Edits to a minibinder against Copia protein

The target was Copia protein (Gag-int-pol protein) from Daphnia.

Target sequence: MTCSGSKDVSHIMKFNGTNFPLWKLGLFVSLEELEVLSIVDGTSRIPDEVFRLIPHNNDQEAGDLELTNATEINLCKKKDVLARRILLSTIDPNLQNRANQ

Starting binder sequence: NSPLEDLVILLRLFFRTFNGKPEDEKKLDEIIERLKKAYSEGKSPEEIAKEFSDELEKVAGVAIDEQFIVDGLN

Modelled complex:
Amino acid sequence: MTCSGSKDVSHIMKFNGTNFPLWKLGLFVSLEELEVLSIVDGTSRIPDEVFRLIPHNNDQEAGDLELTNATEINLCKKKDVLARRILLSTIDPNLQNRANQ
Amino acid sequence: NSPLEDLVILLRLFFRTFNGKPEDEKKLDEIIERLKKAYSEGKSPEEIAKEFSDELEKVAGVAIDEQFIVDGLN
């Protein structure tokens, strides 16, 4: 039995129009291994901002708004960026150049 | 994962990568729901590809030809 010594993340087959099954496999394995599939599977959205009011000690002014879920928002943004970078690394540059042309 | 589910994931990833505009995401969602309905009604991958490829390409901001959709549904 042959055992590959290389990790799947170090080799991602590029899509060339004729290798869809192997390209899809490599892409989806990478997305799952990096735990970013959830951001792209249709249930994930970057969370809405959640604020709370921080009261002031003086009684003249309304309190300040504080964003309470910044860490969760940033994590989701990082997963989104990573998923997009993986896709870009696996598709033919010609496909990339046709976007918005 | 069914081929349909995987294709939907791919289309959403293409959209996020090449368009990403929040106002267009609803358009993508509507197209995907219509595509799922056509699939459930038994239309062939070729029929679905012909019906949806132009629409998907416009919203995704990247070339999505009929063969890509056929391969995704097979």
């Amino acid at each position: 039995m042959t055992c590959s010594g290389s990790k799947d993340v170090s080799h991602i087959m590029k899509f060339n129009g004729t290798n869809f099954p192997l390209w899809k496999l490599g892409l989806f394995v990478s997305l799952e291994e990096l735990e970013v599939l959830s951001i792209v599977d249709g249930t994930s959205r970057i969370p809405d901002e959640v604020f709370r009011l921080i009261p002031h000690n003086n009684d003249q002014e309304a309190g300040d708004l504080e964003l309470t879920n910044a860490t969760e928002i940033n994590l989701c943004k990082k997963k989104d960026v990573l998923a997009r970078r993986i896709l870009l690394s696996t598709i033919d540059p010609n496909l990339q150049n046709r976007a918005n042309q | 994962n069914s081929p349909l589910e995987d294709l939907v994931i791919l289309l959403r990833l293409f959209f996020r990568t090449f368009n990403g505009k929040p106002e267009d995401e609803k358009k993508l969602d509507e197209i995907i729901e219509r595509l799922k309905k056509a699939y459930s009604e038994g239309k062939s991958p070729e029929e679905i590809a012909k019906e949806f490829s132009d629409e998907l390409e416009k919203v995704a901001g990247v070339a999505i030809d009929e063969q890509f959709i056929v391969d995704g549904l097979n």

All structures and binding outcomes were computed predictions, not measurements.

The A63V variant was predicted to bind the target about as well as the starting design. In a binder loop, A63 had grazed target R98, and the valine grazed target L95 instead. One marginal contact replaced another, and the starting design remained the running best.

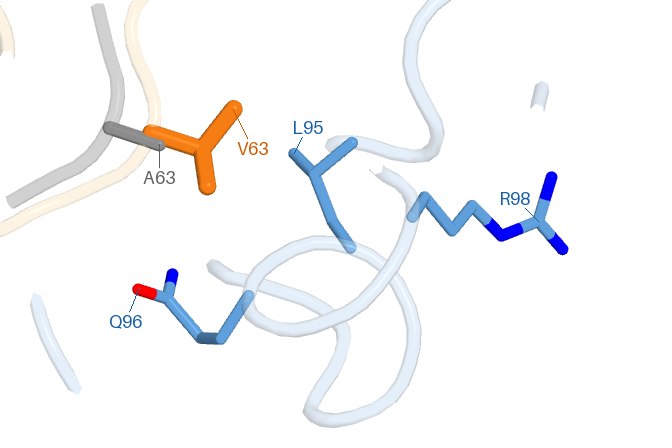
A63V near target L95, Q96 and R98, with the old side chain gray, the new one orange and target residues blue. Throughout, dashed lines are the polar contacts of just the one model drawn; the text counts only contacts that most of the models share.

Predicted binding after R12S+R16D+F18H was reduced. In the binder's first helix, R12 had brushed target V40, while F18 lay against target L88 and I91. Binder R16 had formed a salt bridge with target D80 and a hydrogen bond to the backbone of target I39. An aspartate there might repel D80, but the variant could not be placed reliably, and no single edit could be blamed. It was set aside.

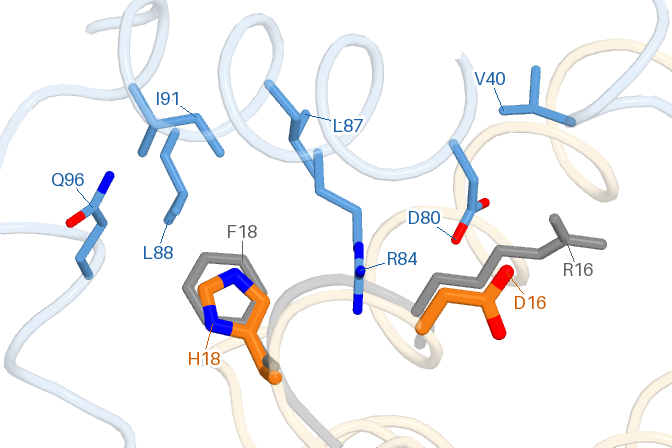
R16D+F18H with target D80, R84, L88 and I91.

With L4I+D6E+A63G, the binder was expected to bind the target as before. Position 4 made no lasting contact with either side chain. Nearby on the first helix, E6 preserved the aspartate's negative charge, its salt bridge with target K24 and its packing against target F28. In the loop, G63 skimmed target A99, which binder V62 now also met. The edits were not kept.

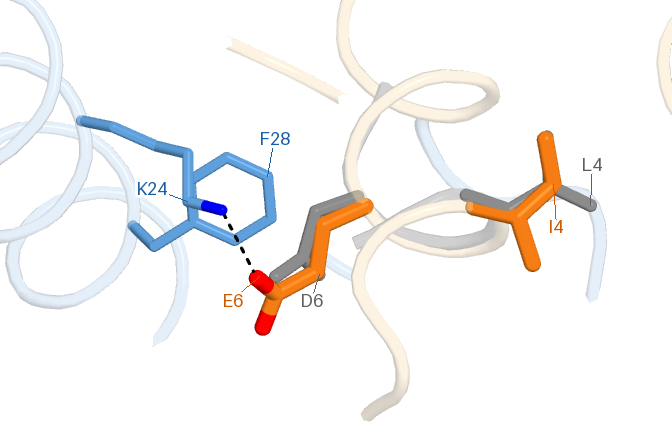
L4I+D6E with target K24 and F28.

For D6N, modelled binding deteriorated relative to the running best, and the edit was dropped. Asparagine is close to aspartate in size but lacks its charge, so the likely cost was the salt bridge with target K24. No dependable structure of the complex emerged to confirm this.

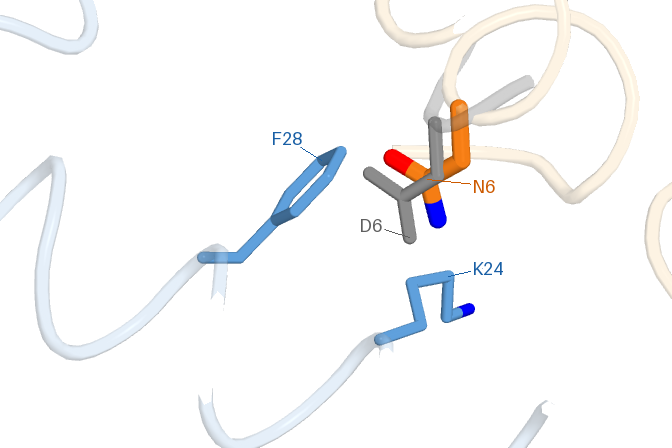
D6N beside target K24 and F28.

D6L+I9V+D71S, compared with the running best, was predicted to reduce affinity greatly. Binder I9 had rested against target F28, L37 and D41, and binder D71, on the fourth helix, against target F20. The new contacts were uncertain. Leucine at position 6 could not pair with the charge of target K24, a plausible cause, although the other edits may have contributed. None was retained.

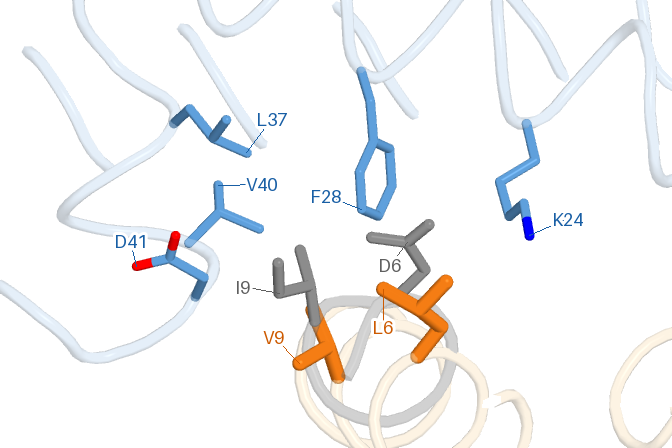
D6L+I9V with target K24, F28, L37 and D41.

The I9F+R16V+A63D variant was predicted to bind the target far worse and was discarded. It put a bulky ring at position 9, removed the arginine that paired with target D80, and added a charge to the loop. Crowding or the lost salt bridge could have been responsible, but without a trustworthy pose the causes could not be separated.

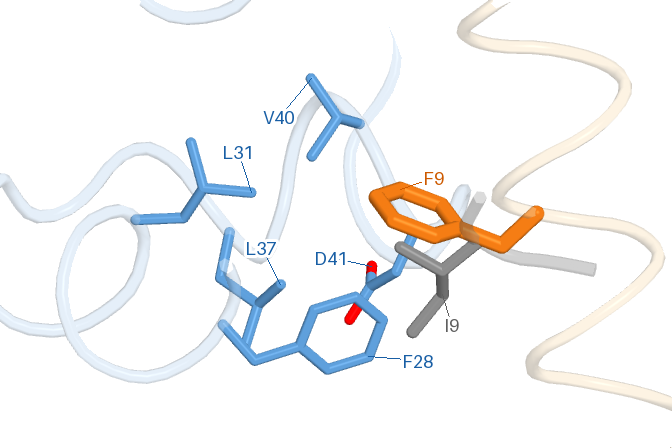
I9F among target F28, L31, L37, V40 and D41.

Computed binding after L13Y was greatly improved. On the binder's first helix, L13 had touched target V40, A83, R84 and L87. Tyrosine gave up R84, reached target L27 and L31, and made a hydrogen bond to the backbone of A83. The ring apparently filled this hydrophobic pocket more completely while finding a polar partner for its hydroxyl. Binder I9 shifted from target F28 and L37 to V40, and binder F18 gained target L87. This variant became the running best.

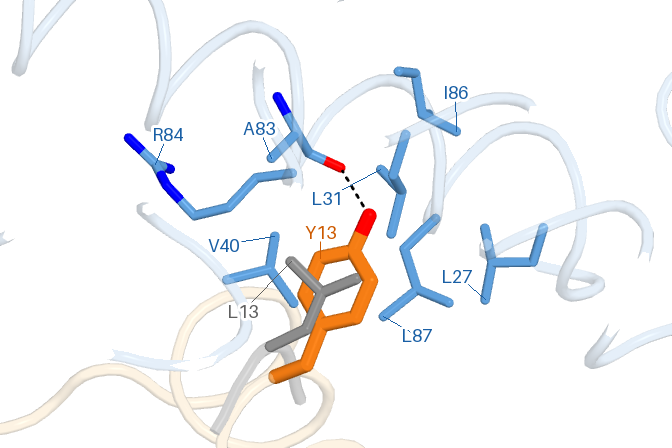
L13Y among target L27, L31, V40, A83 and L87.

Given N19I+A60I+G61A, the binder was expected to bind the target much less readily. Neither N19 in its first helix nor A60 in its third had held a steady contact, and loop residue G61 had only brushed target Q96. The variant had no reliable placement, and the contacts did not explain the loss, though the loop may have needed glycine's flexibility. The running best stood.

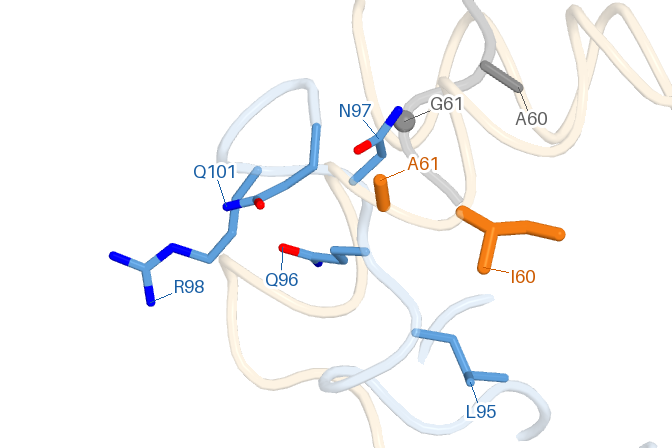
A60I+G61A laid onto the earlier design's pose, near target L95, Q96, N97 and R98.

For D6M, predicted binding deteriorated sharply against the running best, and the edit was rejected. Methionine offered a flexible, nonpolar side chain but no charge to complement target K24. Its contacts could not be established, yet the result again suggested that position 6 needed an acid.

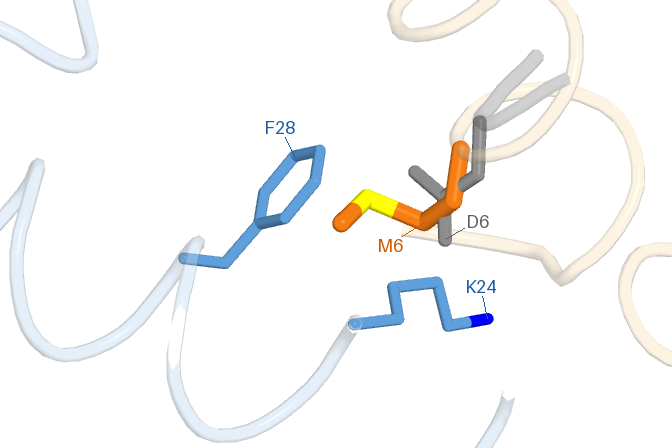
D6M beside target K24 and F28.

K58R, compared with the running best, was predicted to preserve affinity. The lysine, in the binder's third helix, had no persistent partner, and arginine only just reached target R98. Exchanging positive side chains at the margin seemed to matter little, and the lysine stayed.

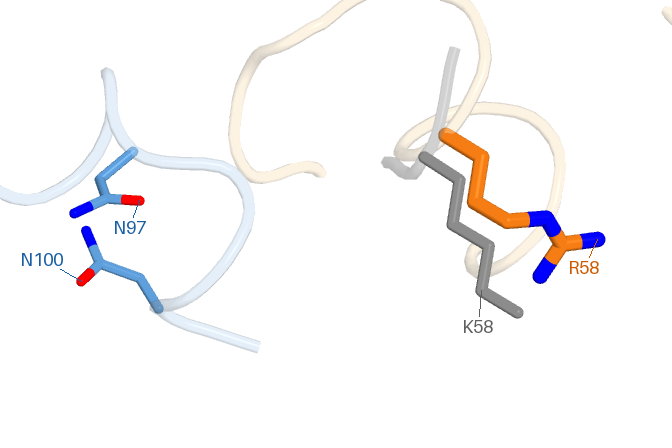
K58R near target N97 and N100.

The F14I variant bound the target about as well in the predictions. On the binder's first helix, F14 had lain against target W23 and L87, whereas isoleucine met only L87. The aromatic contact with W23 thus appeared dispensable here, although the edit was not carried forward.

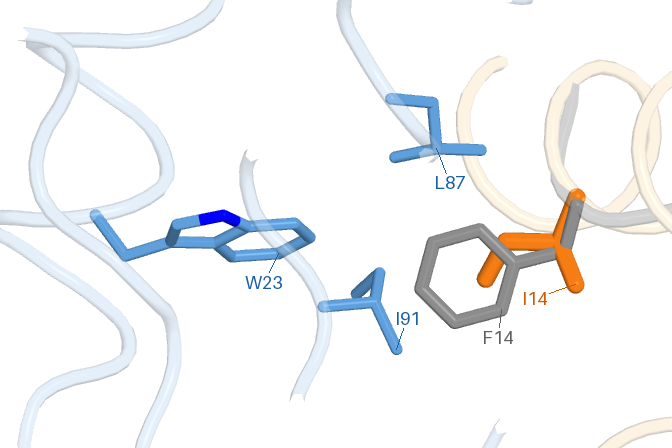
F14I with target W23, L87 and I91.

Modelled binding after Y13V+F14L+V62I was greatly reduced, and the variant was abandoned. Its position on the target was unresolved. Binder positions 14 and 62, previously against target W23 and L87 and against target L95 respectively, remained hydrophobic. Valine at 13, however, had neither the reach nor the hydroxyl of tyrosine, making it a likely but unproven cause.

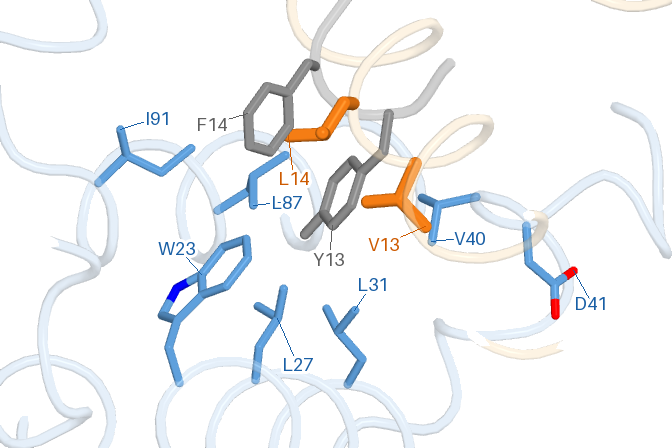
Y13V+F14L among target W23, L27, L31, V40 and L87.

Carrying Y13I alone, the binder was predicted to bind the target far less readily. No convincing pose was found. Isoleucine is hydrophobic, but it probably could not extend to target L27 and L31, and its side chain cannot donate a hydrogen bond to target A83. Hydrophobicity alone seemed insufficient to match tyrosine, which was retained.

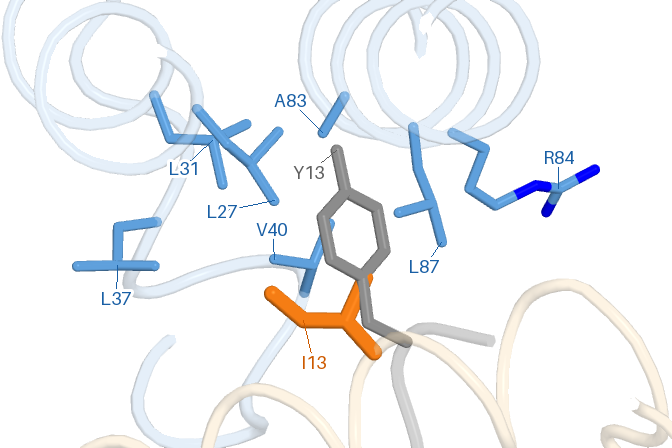
Y13I among target L27, L31, V40, A83 and L87.

For L7E+F18Y+V62S, computed binding improved over the running best. In the binder's loop, V62 had leaned on target L95; serine instead formed hydrogen bonds to the backbone of target L95, Q96 and N97 and packed against Q96. Binder Y18 kept the phenylalanine's contacts with target L87, L88 and Q96 but lost I91. Binder E7 grazed target F20, where leucine had made no steady contact. The new hydrogen bonds offered a plausible explanation, though no variant isolated them. All three edits joined Y13 in the running best.

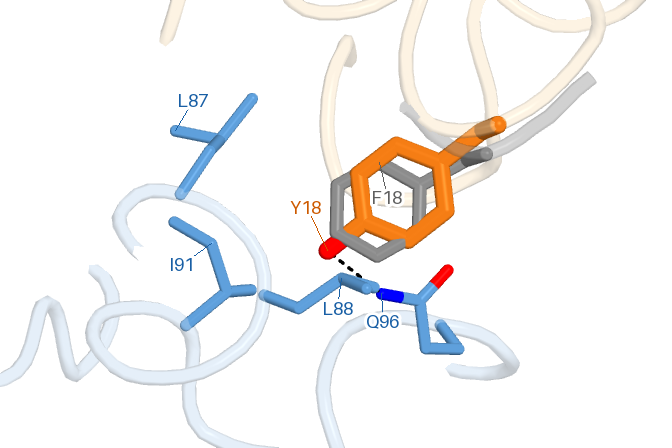
F18Y with target L87, L88, I91 and Q96.

I9V, compared with that running best, was predicted to preserve affinity. Although shorter by a carbon, valine met target V40 and D41 just as isoleucine had, suggesting that the extra bulk added little at this spot on the first helix. The running best kept I9.

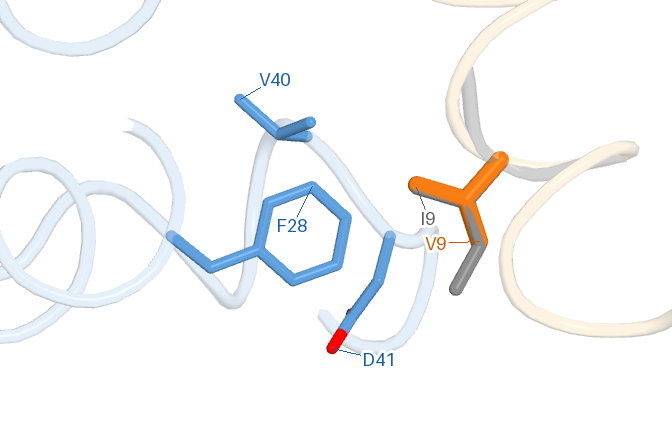
I9V near target F28, V40 and D41.

The F14L+Y18F+S62Y variant was predicted to bind the target far worse. Binder L14 held target L87 but lost W23 and I91, while binder F18 traded target L87 and Q96 for I91. Binder Y62 also lay against I91, without serine's hydrogen bonds to the target backbone. Those lost bonds and the thinner packing may both have mattered, and a new contact between binder L10 and target K24 did not compensate. The edits were not adopted.

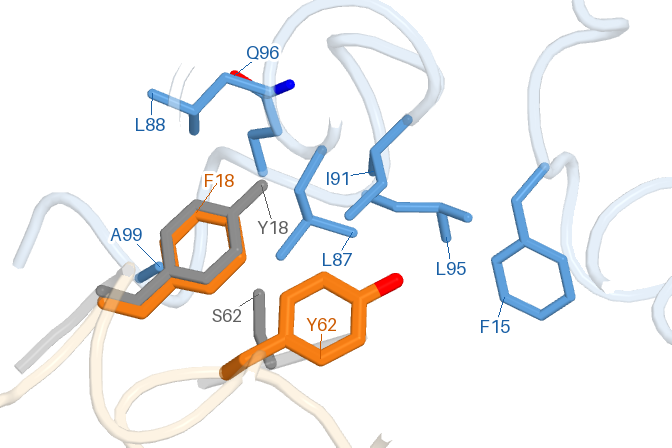
Y18F+S62Y with target L87, L88, I91, L95 and Q96.

The best design overall carried L7E+L13Y+F18Y+V62S. It was predicted to bind far better than the starting design, with a confidently modelled interface.

Final binder sequence: NSPLEDEVILLRYFFRTYNGKPEDEKKLDEIIERLKKAYSEGKSPEEIAKEFSDELEKVAGSAIDEQFIVDGLN

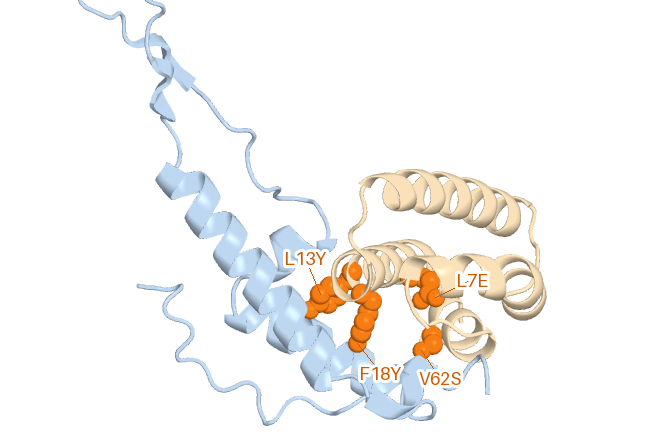
The whole final complex, with the target pale blue, the binder pale orange and the side chains of L7E+L13Y+F18Y+V62S as orange spheres.

The predictions favored a binder whose first helix combined hydrophobic packing with well-placed polar groups. The clearest preferences were tyrosine at 13, reaching target L27 and L31 and bonding to the backbone of A83, and an acid at 6, opposite target K24. Binder R16 paired with target D80, although it was only ever replaced alongside other residues. An aromatic residue at 18 and serine at 62, against the backbone of target L95 to N97, were favored as part of a combination. Binder L10, T17, F68 and D71 completed the interface but were never tested singly.

Binder position 9 tolerated valine and position 14 isoleucine, while modest edits at 58 and 63 made little predicted difference. The predictions argued against uncharged side chains at 6 and short, branched ones at 13. With less certainty, because the edits came in groups, they also argued against removing R16, placing a bulky ring at 62, or enlarging positions 60 and 61.